# Minibinder mutations against a Chloroflexota universal stress protein

The target was a universal stress protein from Chloroflexota, possibly a single domain of it.

Target sequence: MYDTILVPLDGSELAKAIIPHVKAMAAGHQAEVILLHVLPATGVVPDVAAKERQEAEEELSEVEDELIKDGVKARKAIRHGADPAAEIVDYADVNDIDLIAMSTHGRSGVGRWVWGSVASRVLRGTSAPILLIRSPGAPVSVG

The binder was a 65-residue miniprotein.

Starting design: LKRSDKAYRKVIQNHFFPEDLPVEPGNPPELYIVPASKLEKSKKYFEGYPNMKVISWDELEELAQ

Predicted structure:
């Protein structure tokens, strides 16, 4: 039984492909969904960092609102770190997350979709149950 | 013996999510990886989901060798 589901997102449509699956699982378990976005820890000036955080919060709010509209308990989390996989694993351990659910693919350079190194490193770094999906593919999937 | 992130990627990508596998938007391949202690309960829970694979971490490690 899953009470809490951690859903790492990166703002891409490919990462959000997991959301319909999480919605179905959360409804069946009455679980809370935690939408997590990891932002860079260093290397940006304060104005840029503030804008990036605001953009992440807006994108997470859109997904959160969609989930709540469908009757799923959801909340947002933003972490900062140089290694998104490490932050995801740490968040899951500290918060006793029951399931990590994510797409195997996500955002890369300009417009290109690739196997996400974040997913591989989360797999290596966690003992928590993981749901992985393969998005319908590179840009042709539109899903 | 530590395995690289690349070894897990190759197993997932080549064994469970091969690139030539047709993927329908409403029914994508799914993979659940659980501790061995939760394997039988997880398999029972997902019996009604024929496109899902449920494995343990031990099974993933064996495949990644």
């Amino acid at each position: 039984m899953y009470d809490t589901i951690l859903v790492p997102l990166d703002g891409s449509e490919l990462a959000k492909a997991i959301i319909p699956h999480v919605k179905a699982m959360a409804a069946g378990h009455q679980a809370e969904v935690i939408l997590l976005h990891v932002l860079p820890a260093t290397g940006v000036v304060p104005d840029v960092a503030a804008k990036e955080r605001q953009e992440a919060e807006e994108e997470l709010s859109e997904v959160e609102d969609e989930l709540i509209k469908d009757g799923v308990k959801a909340r947002k989390a933003i972490r900062h770190g140089a290694d998104p996989a490490a932050e995801i694993v740490d968040y899951a351990d500290v918060n006793d997350i029951d399931l990590i659910a994510m797409s195997t693919h996500g955002r890369s350079g300009v417009g290109r979709w690739v196997w996400g190194s974040v997913a591989s490193r989360v797999l290596r770094g966690t003992s928590a149950p993981i749901l992985l999906i393969r998005s319908p593919g590179a840009p042709v999937s539109v899903g | 013996l530590k395995r690289s992130d690349k070894a897990y990627r190759k197993v997932i990508q080549n064994h469970f999510f091969p690139e030539d596998l047709p993927v329908e938007p409403g029914n994508p391949p799914e993979l659940y990886i659980v501790p061995a202690s939760k394997l039988e309960k997880s398999k029972k829970y997902f019996e009604g989901y024929p496109n899902m694979k449920v494995i343990s971490w031990d099974e993933l490690e064996e495949l990644a060798q």

The site centered on the target's strand from I130 to R134, flanked by helical residues such as H21, M25, H29, L123 and R124 and by loop residues such as W115 and P129. The binder's first strand paired with that target strand, while its helices and a long loop covered the surroundings.

All structures and binding outcomes here were computational estimates, and none was measured. Each trial was made from and compared with the reference, meaning the best design up to that point.

## Trial 1: D5K, L31F

The binder received D5K and L31F, and predicted binding declined. D5, in the first helix, had rested against target S120, R121 and R124, while L31 had made backbone hydrogen bonds with target L132. The variant could not be placed reliably on the target. Putting lysine beside those arginines may have caused repulsion, although the bulkier strand residue could also have contributed.

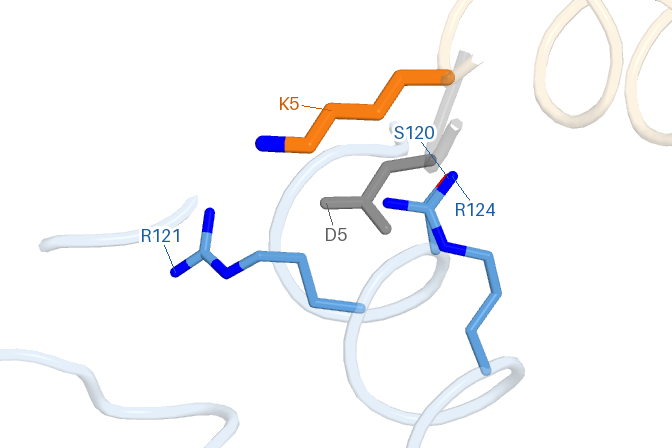
D5K beside target S120, R121 and R124, with the old side chain gray, the new one orange and target residues blue. These views use one predicted model apiece and draw its polar contacts as dashes; a bond that most other predictions lack is treated as absent in the text.

## Trial 2: R9L, E30D

According to the prediction, the R9L and E30D variant bound worse than the reference. R9, in the first helix, had lain against target W115. On the strand, E30 had hydrogen-bonded to target H21 and touched I133. No dependable binding mode emerged. Leucine cannot offer a tryptophan ring the positive charge that arginine does, and the shorter aspartate may have had too little reach.

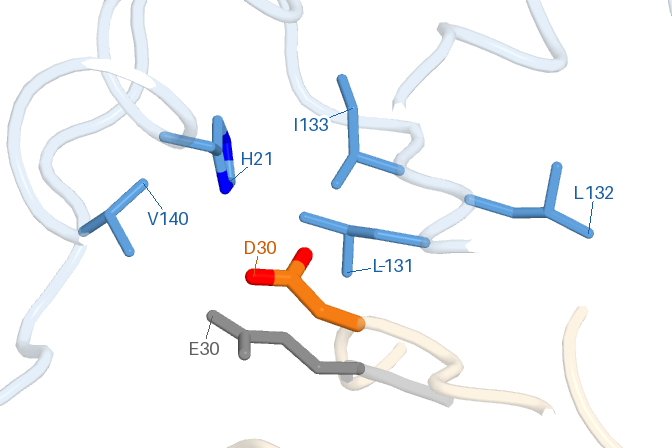
E30D near target H21, L131, L132 and I133.

## Trial 3: Y32F, I33L, P35E, W57Q

Y32F, I33L, P35E and W57Q together gave a worse predicted binder. Y32 had contacted target M25 and L131, I33 had paired with I130, and P35 had touched P129. W57, in the third helix, had covered target L123, T126, S127 and I130. The variant's position was uncertain. Replacing that broad ring with glutamine was a plausible cost, but it was not tested alone.

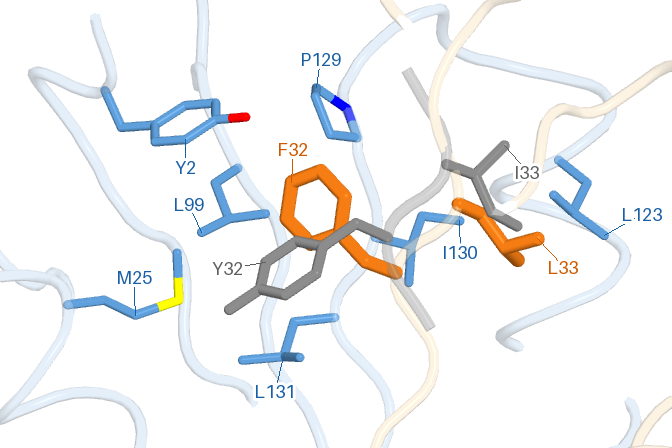
Y32F and I33L among target M25, L123, I130 and L131.

## Trial 4: L31I, K38F

Once L31I and K38F were in the sequence, predicted affinity was lower. L31 had paired with target L132 through its backbone, and K38, in the second helix, had only grazed target P129. The model did not settle on a complex. Isoleucine normally suits a strand, and the old contacts did not explain the decline.

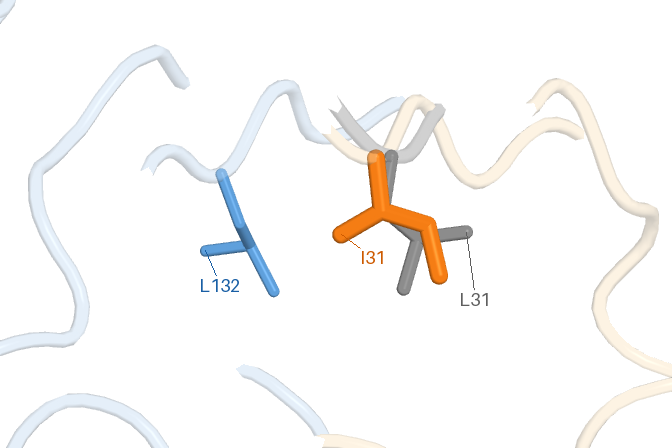
L31I opposite target L132.

## Trial 5: P18I, Y45I

P18I and Y45I likely made the binder looser than the reference, by prediction. The backbone of loop residue P18 had hydrogen-bonded to target R134, and Y45, in the second helix, had leaned on and hydrogen-bonded to target H29. No trustworthy arrangement was found. Losing proline may have relaxed the loop, while isoleucine offered no flat ring to set against the histidine.

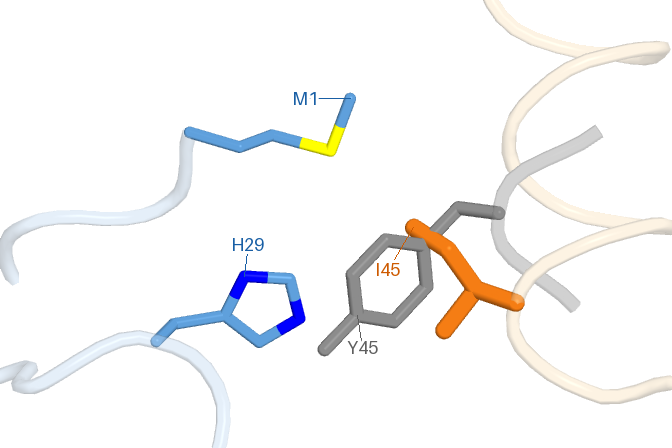
Y45I near target M1 and H29.

## Trial 6: R9M, L31F, Y32H, I33T

With R9M, L31F, Y32H and I33T on the binder, predicted binding went down. R9 had contacted target W115, and the other positions had run along target L132, L131 and I130. The variant could not be docked with confidence. Histidine and threonine made the strand more polar, which probably suited this greasy stretch poorly.

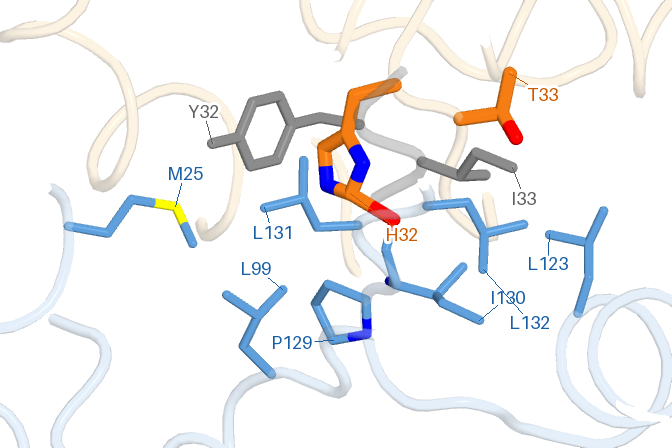
Y32H and I33T beside target M25, L123, I130 and L131.

## Trial 7: E30T, Y32K, I33Y, Y45H

The mutations were E30T, Y32K, I33Y and Y45H, and the computed outcome was a decline. E30 and Y45 had hydrogen-bonded to target H21 and H29, respectively, while Y32 and I33 had lain along target L131 and I130. The resulting complex was too uncertain to read. A charged lysine facing target M25 and L131 was one likely liability among several.

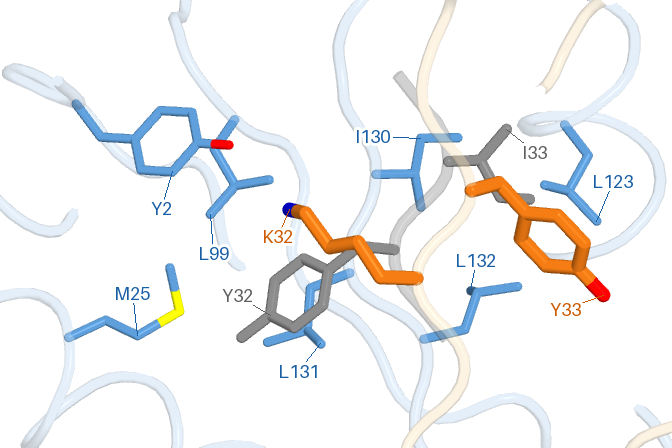
Y32K and I33Y laid onto the earlier design's pose, near target M25, I130 and L131.

## Trial 8: F17L, P18E, V23F, E30N

The F17L, P18E, V23F and E30N variant was predicted to bind worse than the reference. In the long loop, F17 had touched target T104, L132, I133 and R134, P18 had bonded to R134, and V23 had met R134 and P136. E30 had reached target H21. No clear binding mode remained, perhaps because so much of the loop around target R134 changed at once.

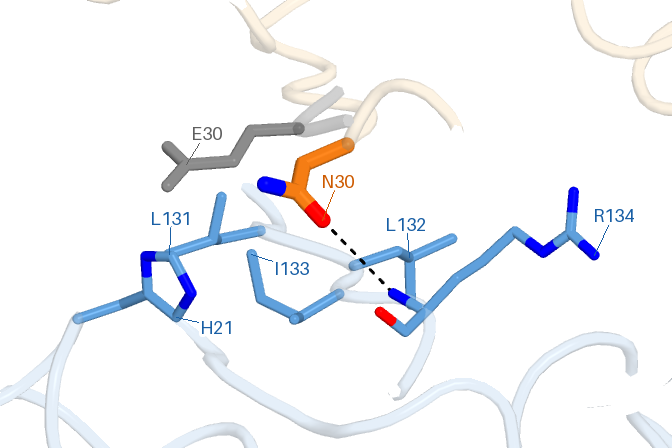
E30N near target H21, I133 and R134.

## Trial 9: R3G, K38L

R3G and K38L gave essentially no change in predicted binding, and were not kept. R3, near the binder's N-terminus, had brushed target R124, and K38 had brushed P129. Neither replacement held a lasting contact. Elsewhere, binder I33 gained target L123 while binder K2 lost R124, among other shifts. Both mutated positions appeared peripheral in this design.

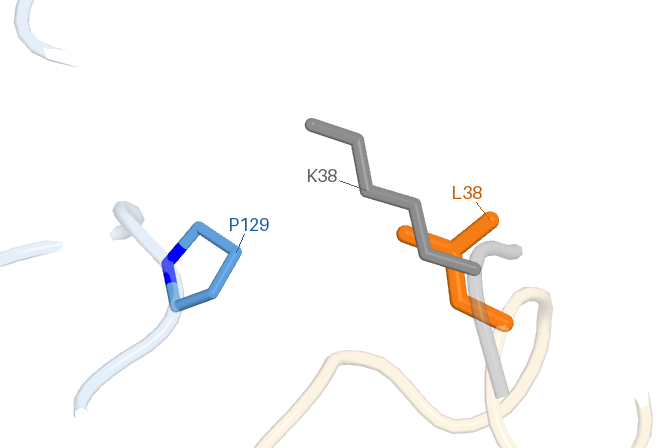
K38L near target P129.

## Trial 10: D5R, L31D

With D5R and L31D in place, expected affinity was lower. D5 had sat against target S120, R121 and R124, and L31 had paired with L132. The prediction gave no reliable placement. As in trial 1, a positive charge may have been unwelcome near the arginines, but position 31 again changed too, this time to a charged residue that forms strands poorly.

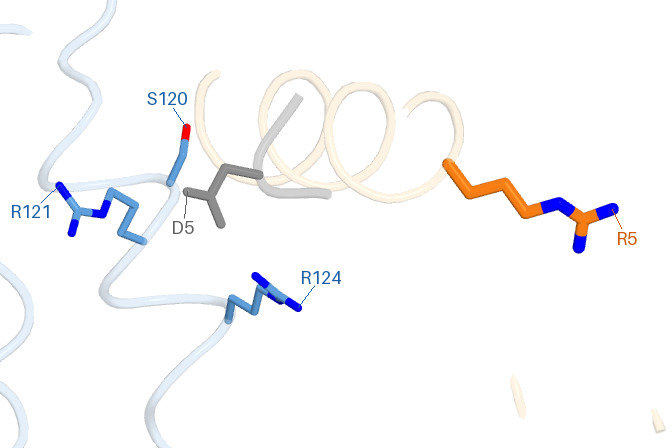
D5R laid onto the earlier design's pose, beside target S120, R121 and R124.

## Trial 11: K2I, E19Q, V23M, K38Y

K2I, E19Q, V23M and K38Y were predicted to loosen binding relative to the reference. K2 had touched target R124, and V23 had rested on R134 and P136. E19 and K38 had only skimmed target R134 and P129, respectively. The variant's pose was unresolved, and these edge contacts pointed to no single cause.

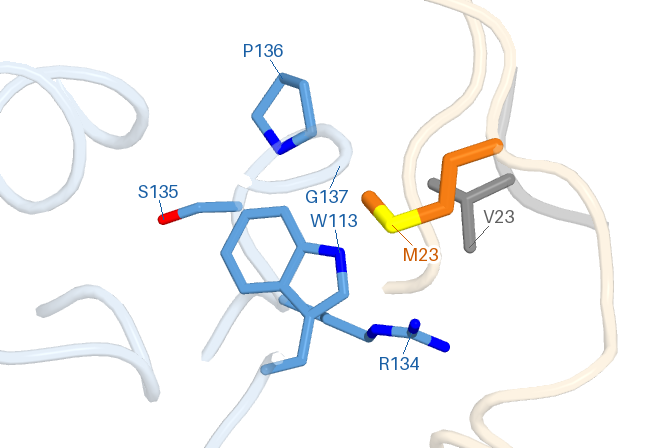
V23M near target W113, R134 and P136.

## Trial 12: E19D, Y32L

With E19D and Y32L on the binder, predicted binding went up by a large margin. In the loop, D19 kept a faint contact with target R134 and also grazed S141. On the strand, L32 retained target L131 but gave up the tyrosine's contact with M25.

Elsewhere, binder I12 gained target L132, P28 gained I133 and K38 reached M1, while W57 lost S127 and F17 lost I133. A compact hydrophobic leucine may have let the binder seat better, though its effect was not separated from that of E19D. Both mutations were carried into the new reference.

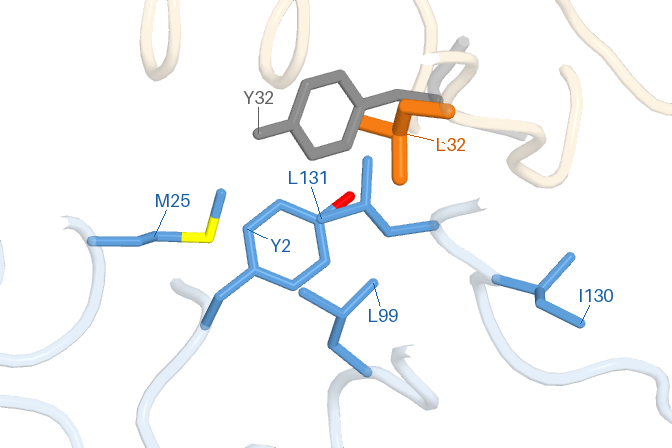
Y32L among target Y2, M25, L99, I130 and L131.

## Trial 13: K2E, L31F

The binder received K2E and L31F, and predicted binding fell sharply. E2 lost the contact that K2 had made with target R124. F31 preserved the backbone pairing with target L132 and added side-chain contact there, but binder I12 lost L132 and F17 lost T104. The larger ring may have crowded its neighbors. New hydrogen bonds from binder R3 and D5 did not make up the difference.

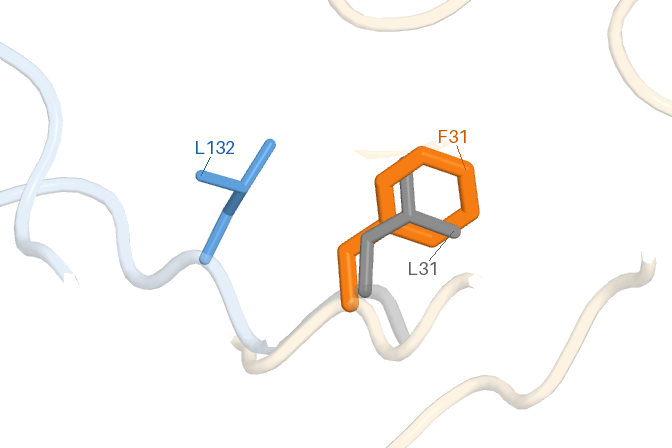
L31F opposite target L132.

## Trial 14: Q13L, F17W, G26E, V34G

According to the prediction, the Q13L, F17W, G26E and V34G variant bound worse than the reference. L13, in the first helix, gained target W115, and W17 added I133 to the phenylalanine's contacts. However, E26 lost a faint touch on target H21, and G34 nearly let go of P129. Binder I12 and I33 also stopped packing against target L132 and I130, respectively. A flexible glycine may have weakened the end of the strand.

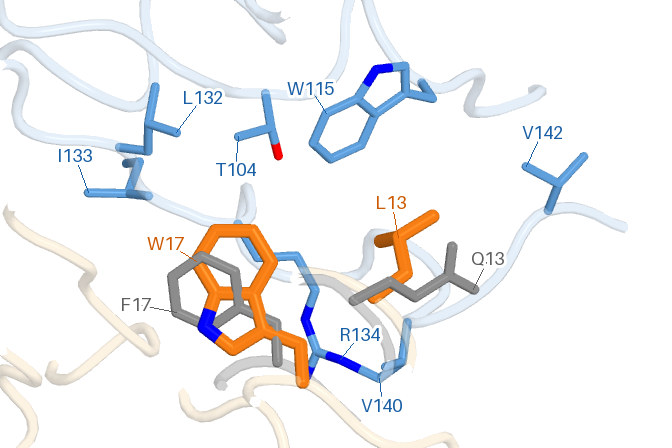
F17W and Q13L near target T104, W115, L132, I133 and R134.

## Trial 15: L32H, Y49W

L32H and Y49W gave a worse predicted binder. H32 left target L131 and instead hydrogen-bonded to Y2 and the backbone of I130. In a binder loop, W49 kept target M25 and added A24. Binder V34 lost target P129 and K38 lost M1, though W57 regained its bond to S127. The new polar bonds apparently did not repay the loss of leucine's hydrophobic fit, although the tryptophan may have shared responsibility.

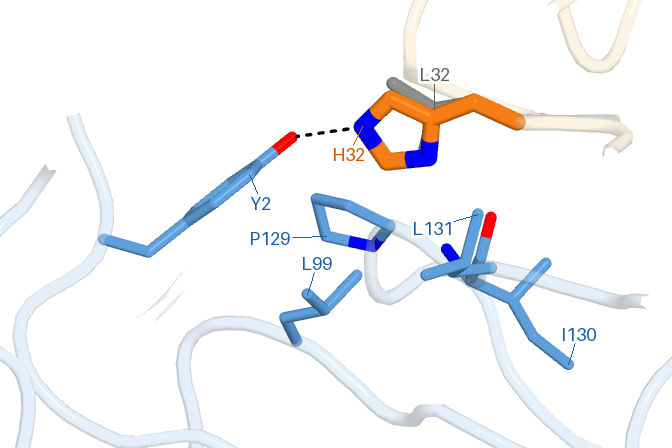
L32H among target Y2, L99, I130 and L131.

## Trial 16: N14K, G26D, E30M, Y45F

Once N14K, G26D, E30M and Y45F were in the sequence, predicted affinity was higher. In the reference, E30 had touched only target I133, whereas M30 covered L131 as well. F45 kept the tyrosine's packing against target M1, Y2 and H29 without its hydrogen bond. Position 14 stayed clear of the target, and position 26 still only grazed H21.

Methionine's long nonpolar chain was the most plausible source of the gain, consistent with the declines of variants carrying short polar residues there, but it was not isolated. All four mutations were carried into the new reference.

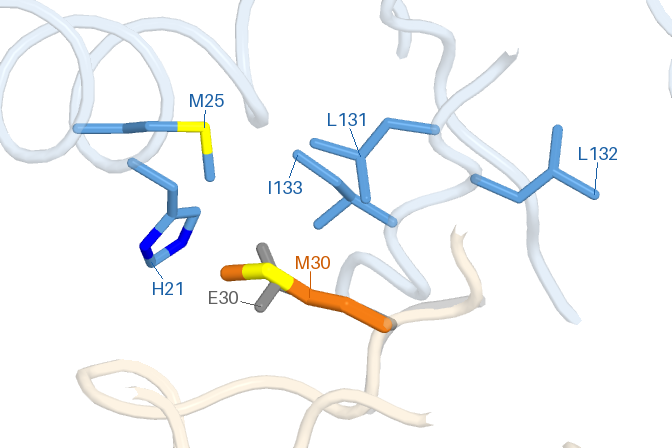
E30M near target H21, M25, L131 and I133.

## Trial 17: Q13N, L21I, S42D, Y49K

Q13N, L21I, S42D and Y49K left the binder neither tighter nor looser in the prediction, and were not kept. N13 traded target W113 for a hydrogen bond to W115, and I21 skimmed V140 instead of R134. D42, in the second helix, bonded to target Y2 as serine had. K49 lost target M25, and binder V34 and P35 lost P129, while D19 gained backbone bonding with S141. Gains and losses may have canceled.

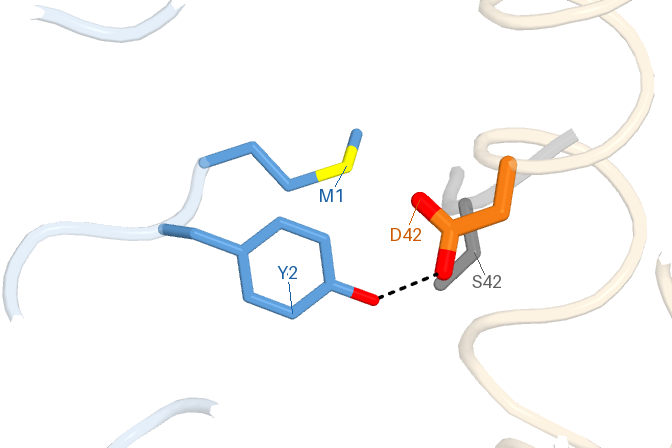
S42D beside target M1 and Y2.

## Trial 18: F17Y, D19N, L31F, F46H

With F17Y, D19N, L31F and F46H on the binder, predicted binding went down. Y17 kept target R134 but lost W113 and L132, and N19 no longer reached the target. F31 maintained the strand pairing. H46 kept target Y2 but exchanged M25 for a hydrogen bond to H29, and binder S42 lost its bond to Y2. Making both phenylalanines more polar probably cost useful hydrophobic packing.

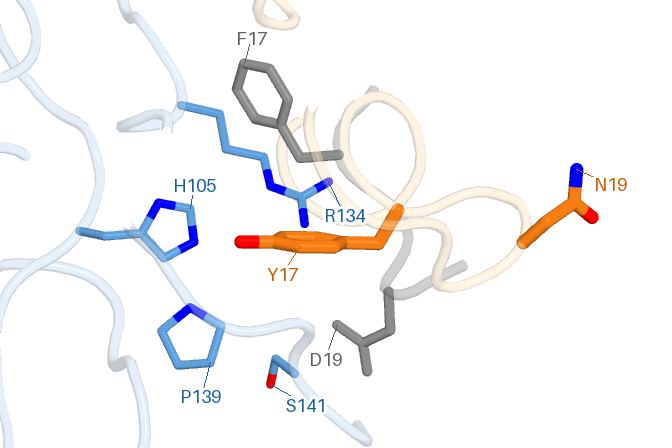
F17Y and D19N, with the old binder laid onto the new pose, near target H105, R134, P139 and S141.

## Trial 19: R9E, L21P, L31E, L32A

The mutations were R9E, L21P, L31E and L32A, and the computed outcome was a decline. E9 still lay against target W115, P21 brushed W113 instead of R134, and E31 kept the backbone pairing with L132. A32 hardly reached target L131, although binder F46 moved onto it. Alanine was probably too small for that surface, and glutamate may have been poorly accommodated beside target L132.

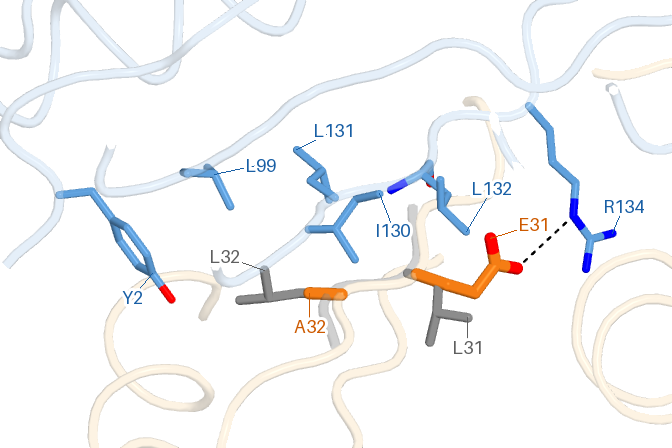
L31E and L32A along target I130, L131 and L132.

## The resulting design

The best design came from trial 16 and carried N14K, E19D, G26D, E30M, Y32L and Y45F. It was predicted to bind far better than the starting design, with a confidently modelled interface.

Final sequence: LKRSDKAYRKVIQKHFFPDDLPVEPDNPPMLLIVPASKLEKSKKFFEGYPNMKVISWDELEELAQ

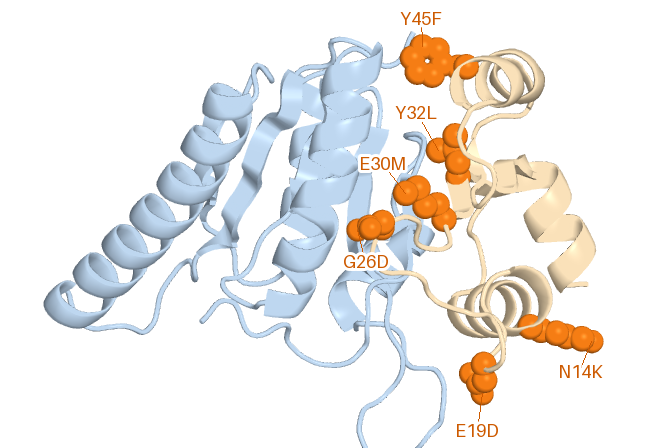
The whole final complex, with the target pale blue, the binder pale orange and side chains that differ from the start as orange spheres.

## What the predictions favored for this target

The predictions favored a strand pairing backed by nonpolar side chains of moderate size. The backbones of binder P29, L31 and I33 bonded to target R134, L132 and I130, while M30 and L32 covered target L131 and, for M30, I133. Leucine did best at position 32, where variants with aromatic, polar or very small residues fared worse. Every variant that replaced L31 or I33 also declined, although other mutations always accompanied these.

Around the strand, the favored design used aromatic rings: binder F17 against target W113, L132 and R134, F45 and F46 over the M1, Y2, M25 and H29 patch, and W57 on L123 and I130. Binder R9 and I12 covered target W115, P18 bonded to R134, and a small hydrogen-bonding residue at 42 met Y2. Binder positions 3, 13, 21, 38 and 49 tolerated some substitutions.

The predictions argued against charges within the paired strand, glycine at position 34 and, less certainly, a positive residue at position 5 beside the target's arginines. They also gave little reason to trade hydrophobic packing for extra hydrogen bonds.